# Mutating a minibinder against an ABM domain-containing protein

The binder covered a patch of an ABM domain-containing protein from Actinomycetes formed by two helical segments and the loops that follow them. The patch was largely nonpolar, offering a tryptophan, a phenylalanine, a proline and several alanines, along with aspartates and exposed backbone.

Target sequence: MTVTSLLDLHFAADHLEDGPRALRDILADTRAFDGCLGVQVVADVTDPAHVIAVERWESLQHDDAYRAWRAGPGASGLGAYLAEPAVLTRFTDVVSL

Starting minibinder, 83 residues: MIETYTRGSIDVTVTRFDDGSARIVAVDRKTGKKRTIPMGNEEGEPWEIEVKPHDEDSLKAIVTWPDLQFIITLDKIKVKRLN

All structures and effects on binding were computed, and none has been tested by experiment.

In the starting model, target Trp69 and Pro73 drew most of the packing, from binder residues including Val63, Trp65 and Phe70. Binder strand 8 formed backbone hydrogen bonds with target Ala32 and Asp34, and binder Arg35 made a salt bridge with target Asp29. Each round introduced one binder mutation into the running best.

## Round 1: F70N

When F70N was applied, contact with the target was predicted to weaken. Binder Phe70, on strand 7, had rested against target Phe33, Trp69 and Pro73, whereas the variant could not be placed reliably. A small polar amide was probably a poor substitute among those rings. The starting design remained the running best.

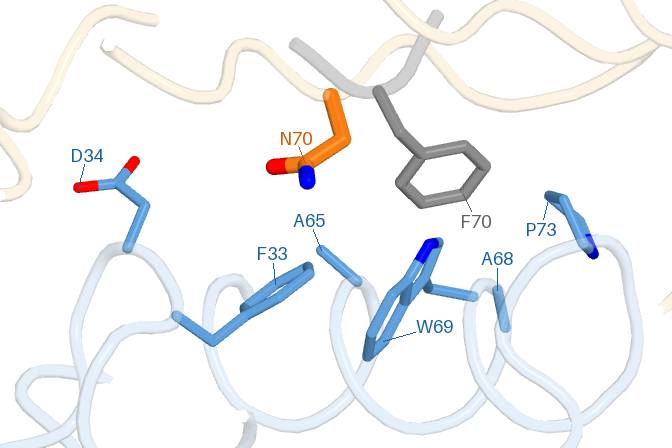
F70N near target Phe33, Trp69 and Pro73, with the old side chain gray, the new one orange and target residues blue. Only one of the repeated predictions is pictured each time, with dashes for its possible hydrogen bonds; the text follows the consensus of the predictions, so the two can differ.

## Round 2: V63W

Against the target, the V63W variant was predicted to perform worse than the running best. Binder Val63, on strand 6, had touched target Trp69 and Pro73. Tryptophan gave no dependable binding geometry, perhaps because the indole was too large for the space, and valine was kept.

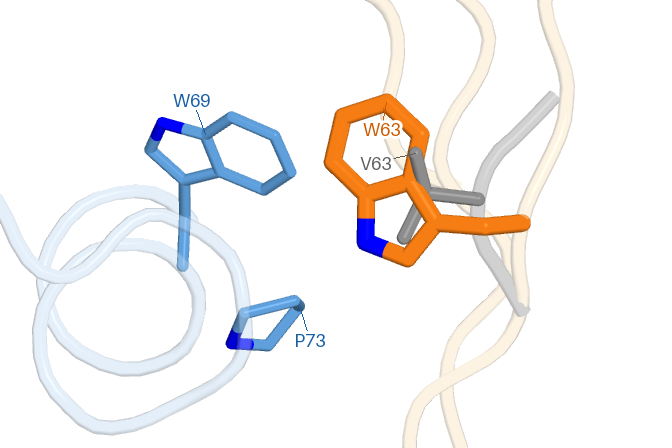
V63W laid onto the earlier design's pose, with target Trp69 and Pro73.

## Round 3: L68Y

With L68Y, the binder was expected to grip the target better. Binder Leu68, on strand 7, had only grazed target Ala68, while tyrosine lay against both Ala65 and Ala68. Alanines leave a shallow helical surface that a flat ring plausibly covers well.

Elsewhere, binder Val79 gained packing and a backbone hydrogen bond with target Asp34, and binder Gly40 lost its backbone hydrogen bond to target Pro73. The variant became the running best.

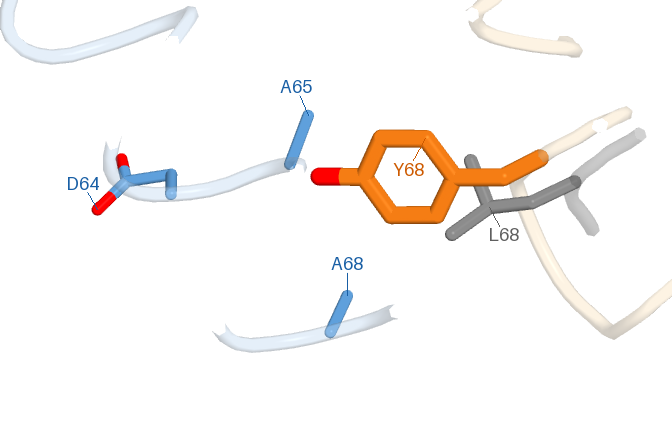
L68Y with target Asp64, Ala65 and Ala68.

## Round 4: I77V

Had I77V been adopted, the target would have been held far more weakly, by prediction. Binder Ile77, on strand 8, had packed against target Phe33 and Trp69 while its backbone bonded to Ala32 and Asp34. Valine is only one carbon smaller, yet its complex was uncertain, suggesting that isoleucine's full reach mattered.

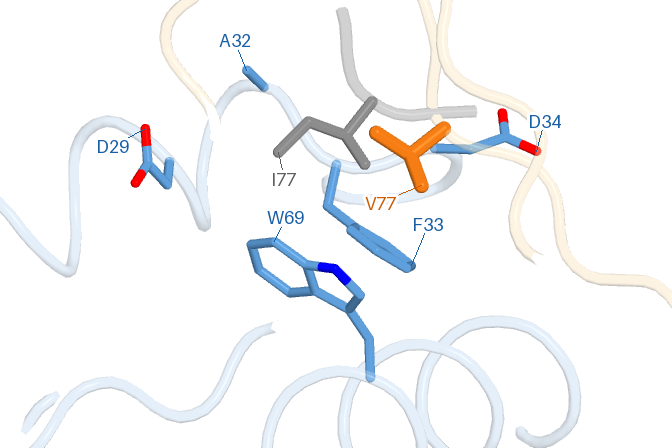
I77V with target Asp29, Ala32, Phe33, Asp34 and Trp69.

## Round 5: W47L

W47L was likely a large setback for modelled binding. Binder Trp47, in a loop, had no consistent target contact in the running best, yet the leucine variant lacked a reliable pose. The contacts did not explain this, although the indole may have supported the binder's own structure. Tryptophan stayed.

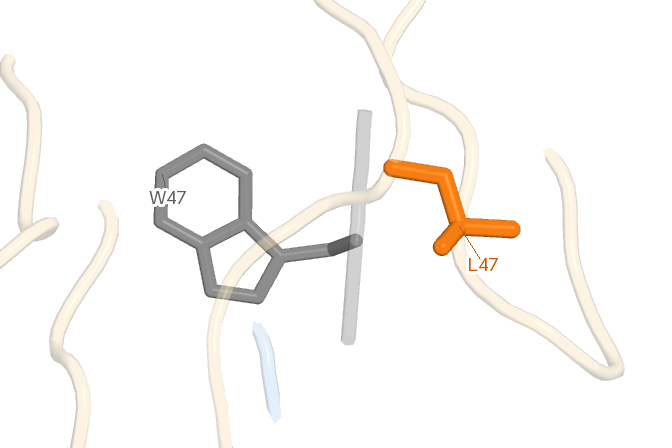
W47L, with no target residue close enough to be drawn.

## Round 6: F70Y

F70Y seemed neutral for predicted binding. Tyrosine preserved the ring's packing against target Phe33, Trp69 and Pro73 and added hydrogen bonds to the backbone of Ala65 and Trp69. Binder Val63 also gained contact with target Trp69. The cost of stripping water from the hydroxyl may have offset the new bonds, and phenylalanine was retained.

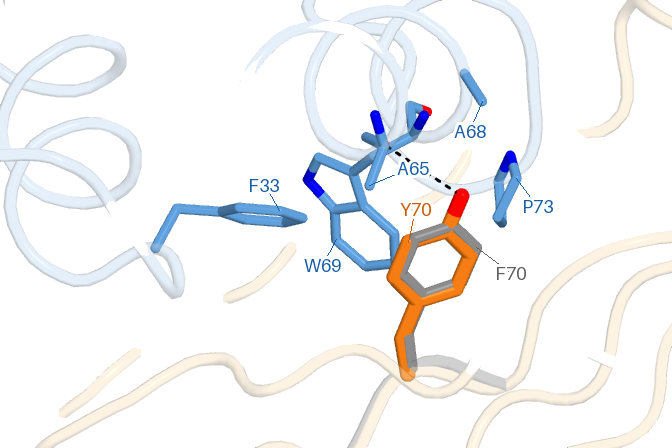
F70Y with target Phe33, Ala65, Trp69 and Pro73.

## Round 7: I77L

When I77L was applied, computed binding weakened sharply. Isoleucine's packing on target Phe33 and Trp69 gave way to a complex that could not be modelled with confidence. Leucine has the same volume but branches farther from the backbone, so shape appeared to count as well as hydrophobicity. The mutation was dropped.

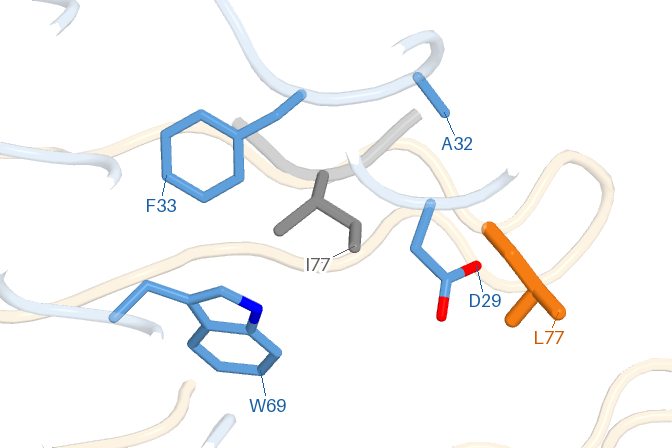
I77L laid onto the earlier design's pose, with target Asp29, Ala32, Phe33 and Trp69.

## Round 8: I77M

The I77M variant was predicted to perform worse than the running best. The binder shifted, and its Met77 merely brushed target Ala32, without isoleucine's packing or backbone bonds. Binder Ile37 lost target Trp69, and binder Tyr68 lost target Ala65.

Binder Val79 rearranged its hydrogen bonding to target Asp34 and reached target Trp69, and binder Lys80 met target Asp34, but these changes did not compensate. Flexible, unbranched methionine probably anchored strand 8 less well, and it was not kept.

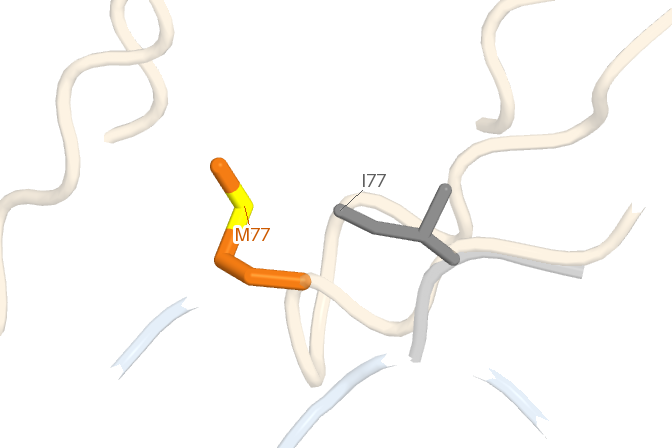
I77M with the old binder laid onto the new pose and no target residue close enough to be drawn.

## Round 9: V63D

With V63D, the binder was expected to grip the target far worse. Binder Val63 had packed against target Pro73, and aspartate left no trustworthy pose. Burying a carboxylate against a nonpolar ring is costly, which probably accounted for the loss. Valine was retained.

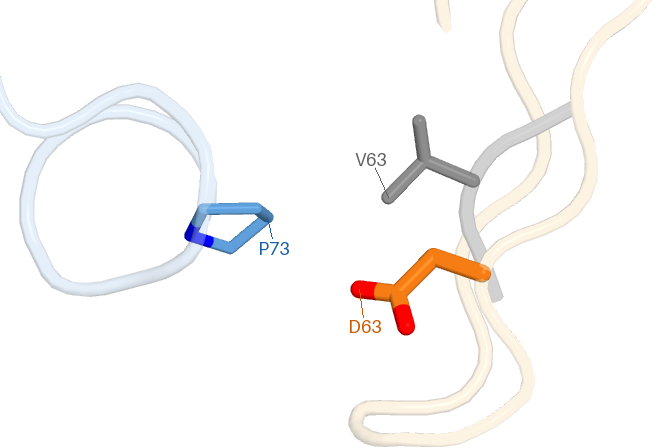
V63D laid onto the earlier design's pose, with target Pro73.

## Round 10: E43L

Had E43L been adopted, the modelled hold on the target would have been about equally tight. Binder Glu43, in a loop, had skimmed target Ala71, while leucine settled against target Ala75. This small contact, apparently peripheral, brought no clear benefit and was not carried forward.

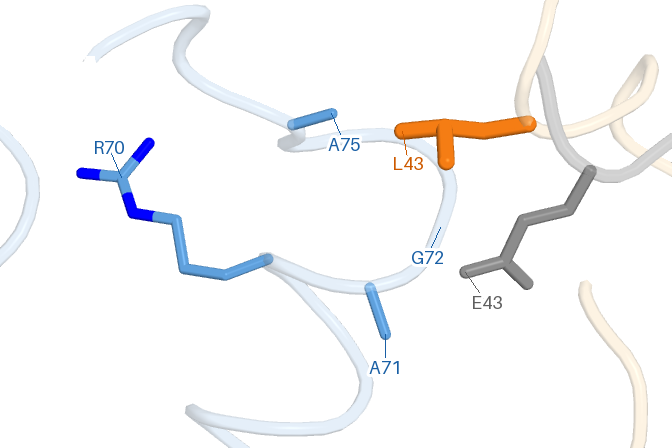
E43L with target Arg70, Ala71, Gly72 and Ala75.

## Round 11: K76R

K76R was likely a wash for predicted binding. Binder Lys76, on strand 8, had made glancing contact with target Ala32, Phe33 and Asp34, and arginine touched Ala32 and Asp34 just as lightly. Neither cation formed a salt bridge with that aspartate, and lysine stayed.

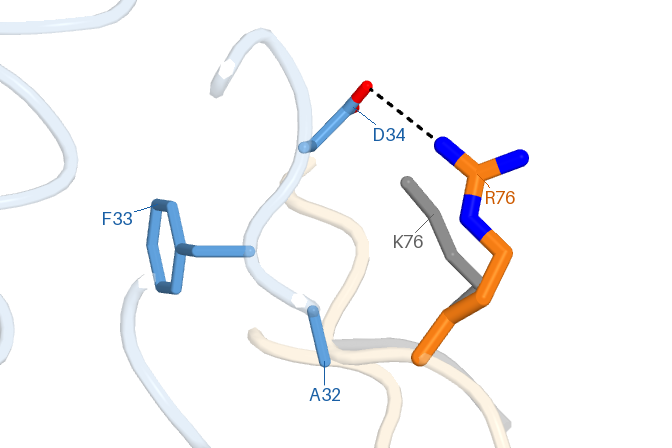
K76R with target Ala32, Phe33 and Asp34.

## Round 12: W65F

W65F seemed to hurt computed binding severely. Binder Trp65, on strand 6, had covered target Gly72 and Pro73, whereas the variant found no convincing placement. Glycine and proline present a surface suited to a broad aromatic face, and phenylalanine was presumably too small. The running best was unchanged.

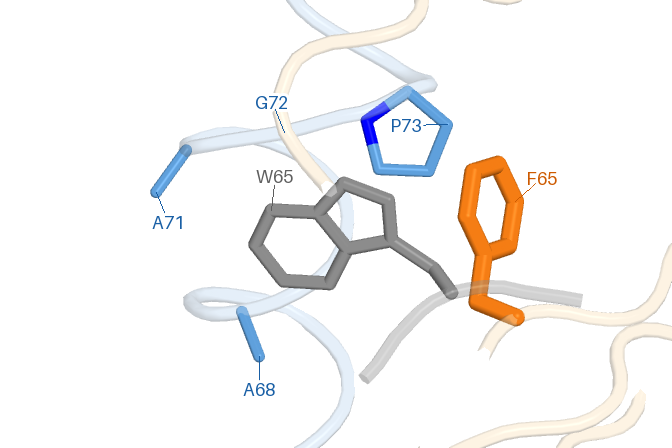
W65F with target Ala68, Ala71, Gly72 and Pro73.

## Round 13: G40A

When G40A was applied, contact with the target was predicted to strengthen greatly. Binder Gly40, in a loop, had scarcely reached target Pro73, and alanine made no steady contact, so the residue's own contacts did not explain the gain.

New packing appeared elsewhere: binder Trp47, Phe70 and Lys76 met target Gly72, Ala68 and Ala32, respectively. Alanine restricts the backbone more than glycine and may have steadied the loop, helping the binder to seat. This variant, carrying L68Y and G40A, became the running best.

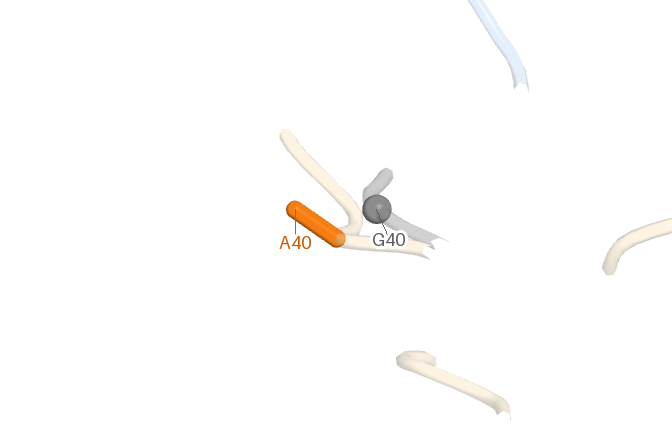
G40A, with no target residue close enough to be drawn.

## Round 14: K76M

The K76M variant was predicted to perform on par with the running best. Binder Lys76 now packed against target Ala32, while methionine only grazed Ala32 and Asp34. Neither that packing nor the positive charge appeared important, and the mutation was not adopted.

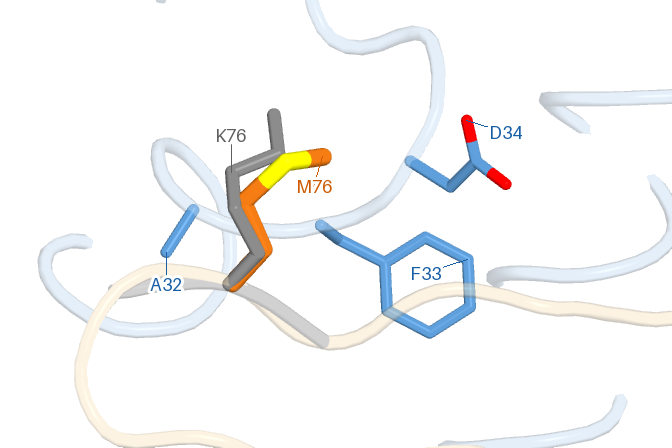
K76M with target Ala32, Phe33 and Asp34.

## Round 15: V79M

With V79M, the binder's modelled grip was worse. Binder Val79, on strand 8, had contacted target Phe33, Asp34 and Ala65. Methionine kept Phe33 and Ala65 and reached target His62, but lost both the packing and the backbone hydrogen bond with Asp34. The longer side chain may have drawn the strand away from that loop, and valine was kept.

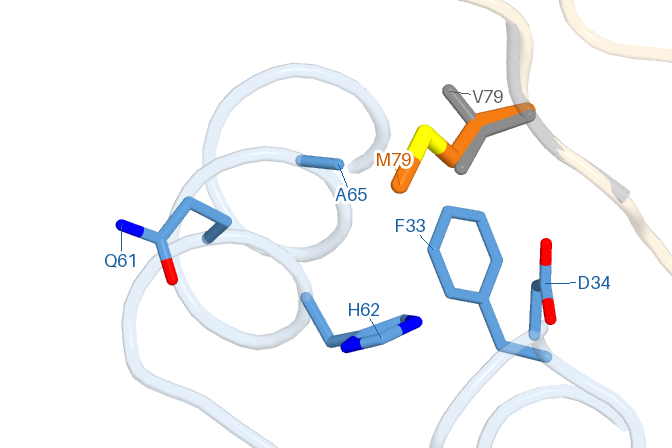
V79M with target Phe33, Asp34, His62 and Ala65.

## Round 16: V63D

Had V63D been adopted alongside G40A, the predicted hold on the target would have been far weaker. Binder Val63 still lay against target Pro73, and aspartate again left the complex poorly defined. The improved background evidently could not absorb a charge there, and the running best stood.

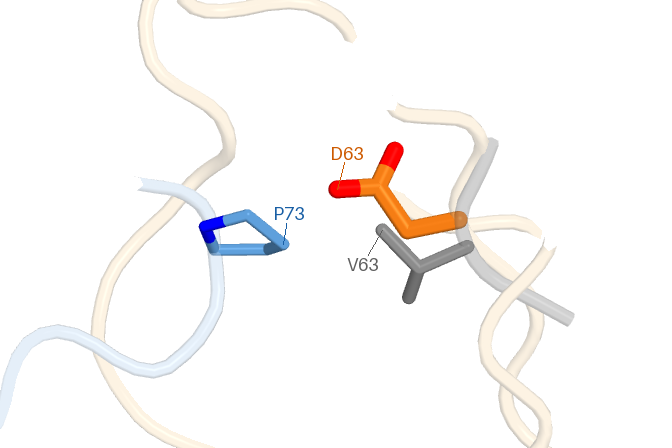
V63D with target Pro73.

## Round 17: W65F

W65F, retried with G40A present, was likely a major setback for computed binding. Binder Trp65 by now spanned target Ala68, Ala71, Gly72 and Pro73, and phenylalanine again yielded no reliable arrangement. This supported the inference that the full indole was needed across the helix end and loop. Tryptophan was retained.

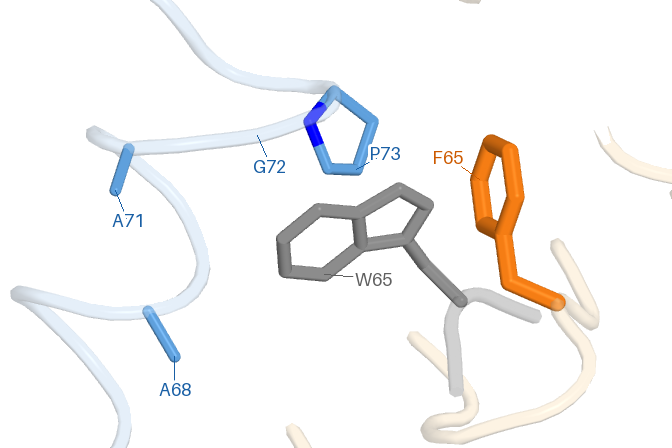
W65F with target Ala68, Ala71, Gly72 and Pro73.

## Round 18: Y68K

Y68K seemed to hurt predicted binding badly. Binder Tyr68 had covered target Ala65 and Ala68, while the lysine variant could not be positioned with confidence. Alanine methyl groups offer nothing to a charge, which would fit the order seen here: tyrosine, then leucine, then lysine. Tyrosine stayed.

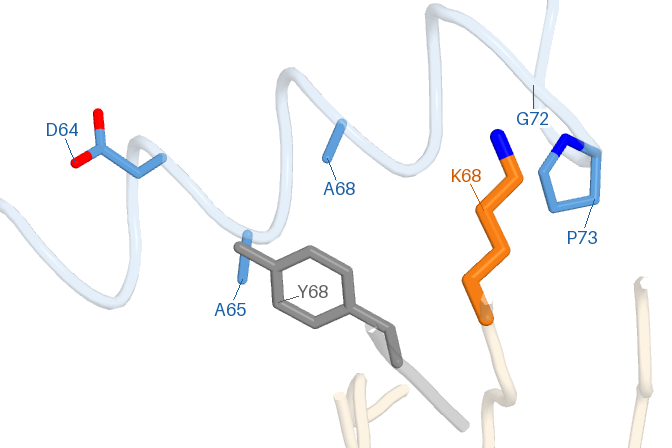
Y68K with target Asp64, Ala65 and Ala68.

## Round 19: I77V

When I77V was applied alongside G40A, binding was predicted to weaken greatly. This time valine kept the backbone bonds to target Ala32 and Asp34 and the packing on Phe33 and Trp69. It lacked the contact that isoleucine now made with target Asp29, and binder Lys76 lost its packing on target Ala32. These modest losses only partly explained so large a drop. Isoleucine was retained.

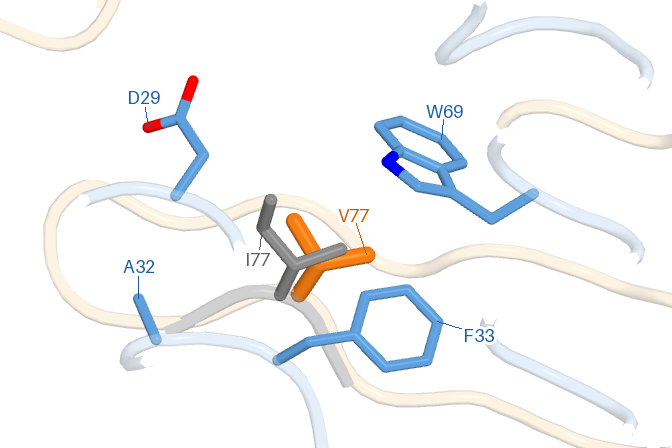
I77V with target Asp29, Ala32, Phe33 and Trp69.

## The final design

The best design overall came from round 13 and carried L68Y and G40A. It was predicted to bind far better than the start, with a confidently modelled interface.

Final sequence: MIETYTRGSIDVTVTRFDDGSARIVAVDRKTGKKRTIPMANEEGEPWEIEVKPHDEDSLKAIVTWPDYQFIITLDKIKVKRLN

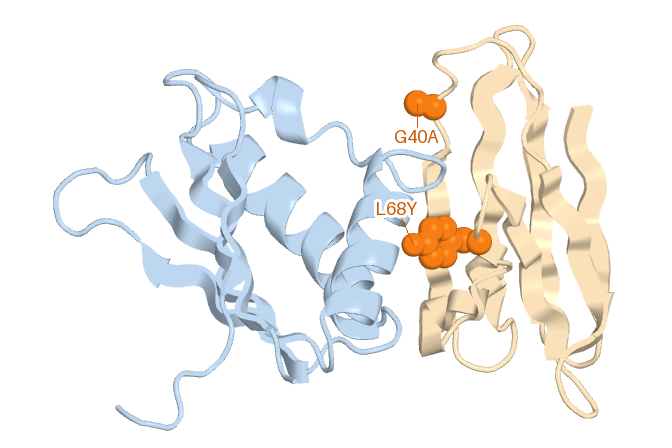
The final complex, with the target pale blue, the binder pale orange and the L68Y and G40A side chains as orange spheres.

## What the target wanted from a binder

The predictions favored a closely fitted nonpolar face over target Phe33, Trp69 and Pro73. On the binder, this meant tryptophan at 65, tyrosine at 68, phenylalanine or tyrosine at 70, and a compact valine at 63. Along strand 8, they favored the β-branched Ile77 and Val79, which combined packing with backbone hydrogen bonds around target Ala32 and Asp34. In the binder's loops, alanine at 40 and tryptophan at 47 were preferred, possibly for structural reasons, while positions 43 and 76 tolerated the substitutions tried.

The predictions argued against charge at binder positions 63 and 68, bulk at 63, a small polar residue at 70, a smaller ring at 65 and methionine at 79. Even conservative replacements of binder Ile77 were disfavored.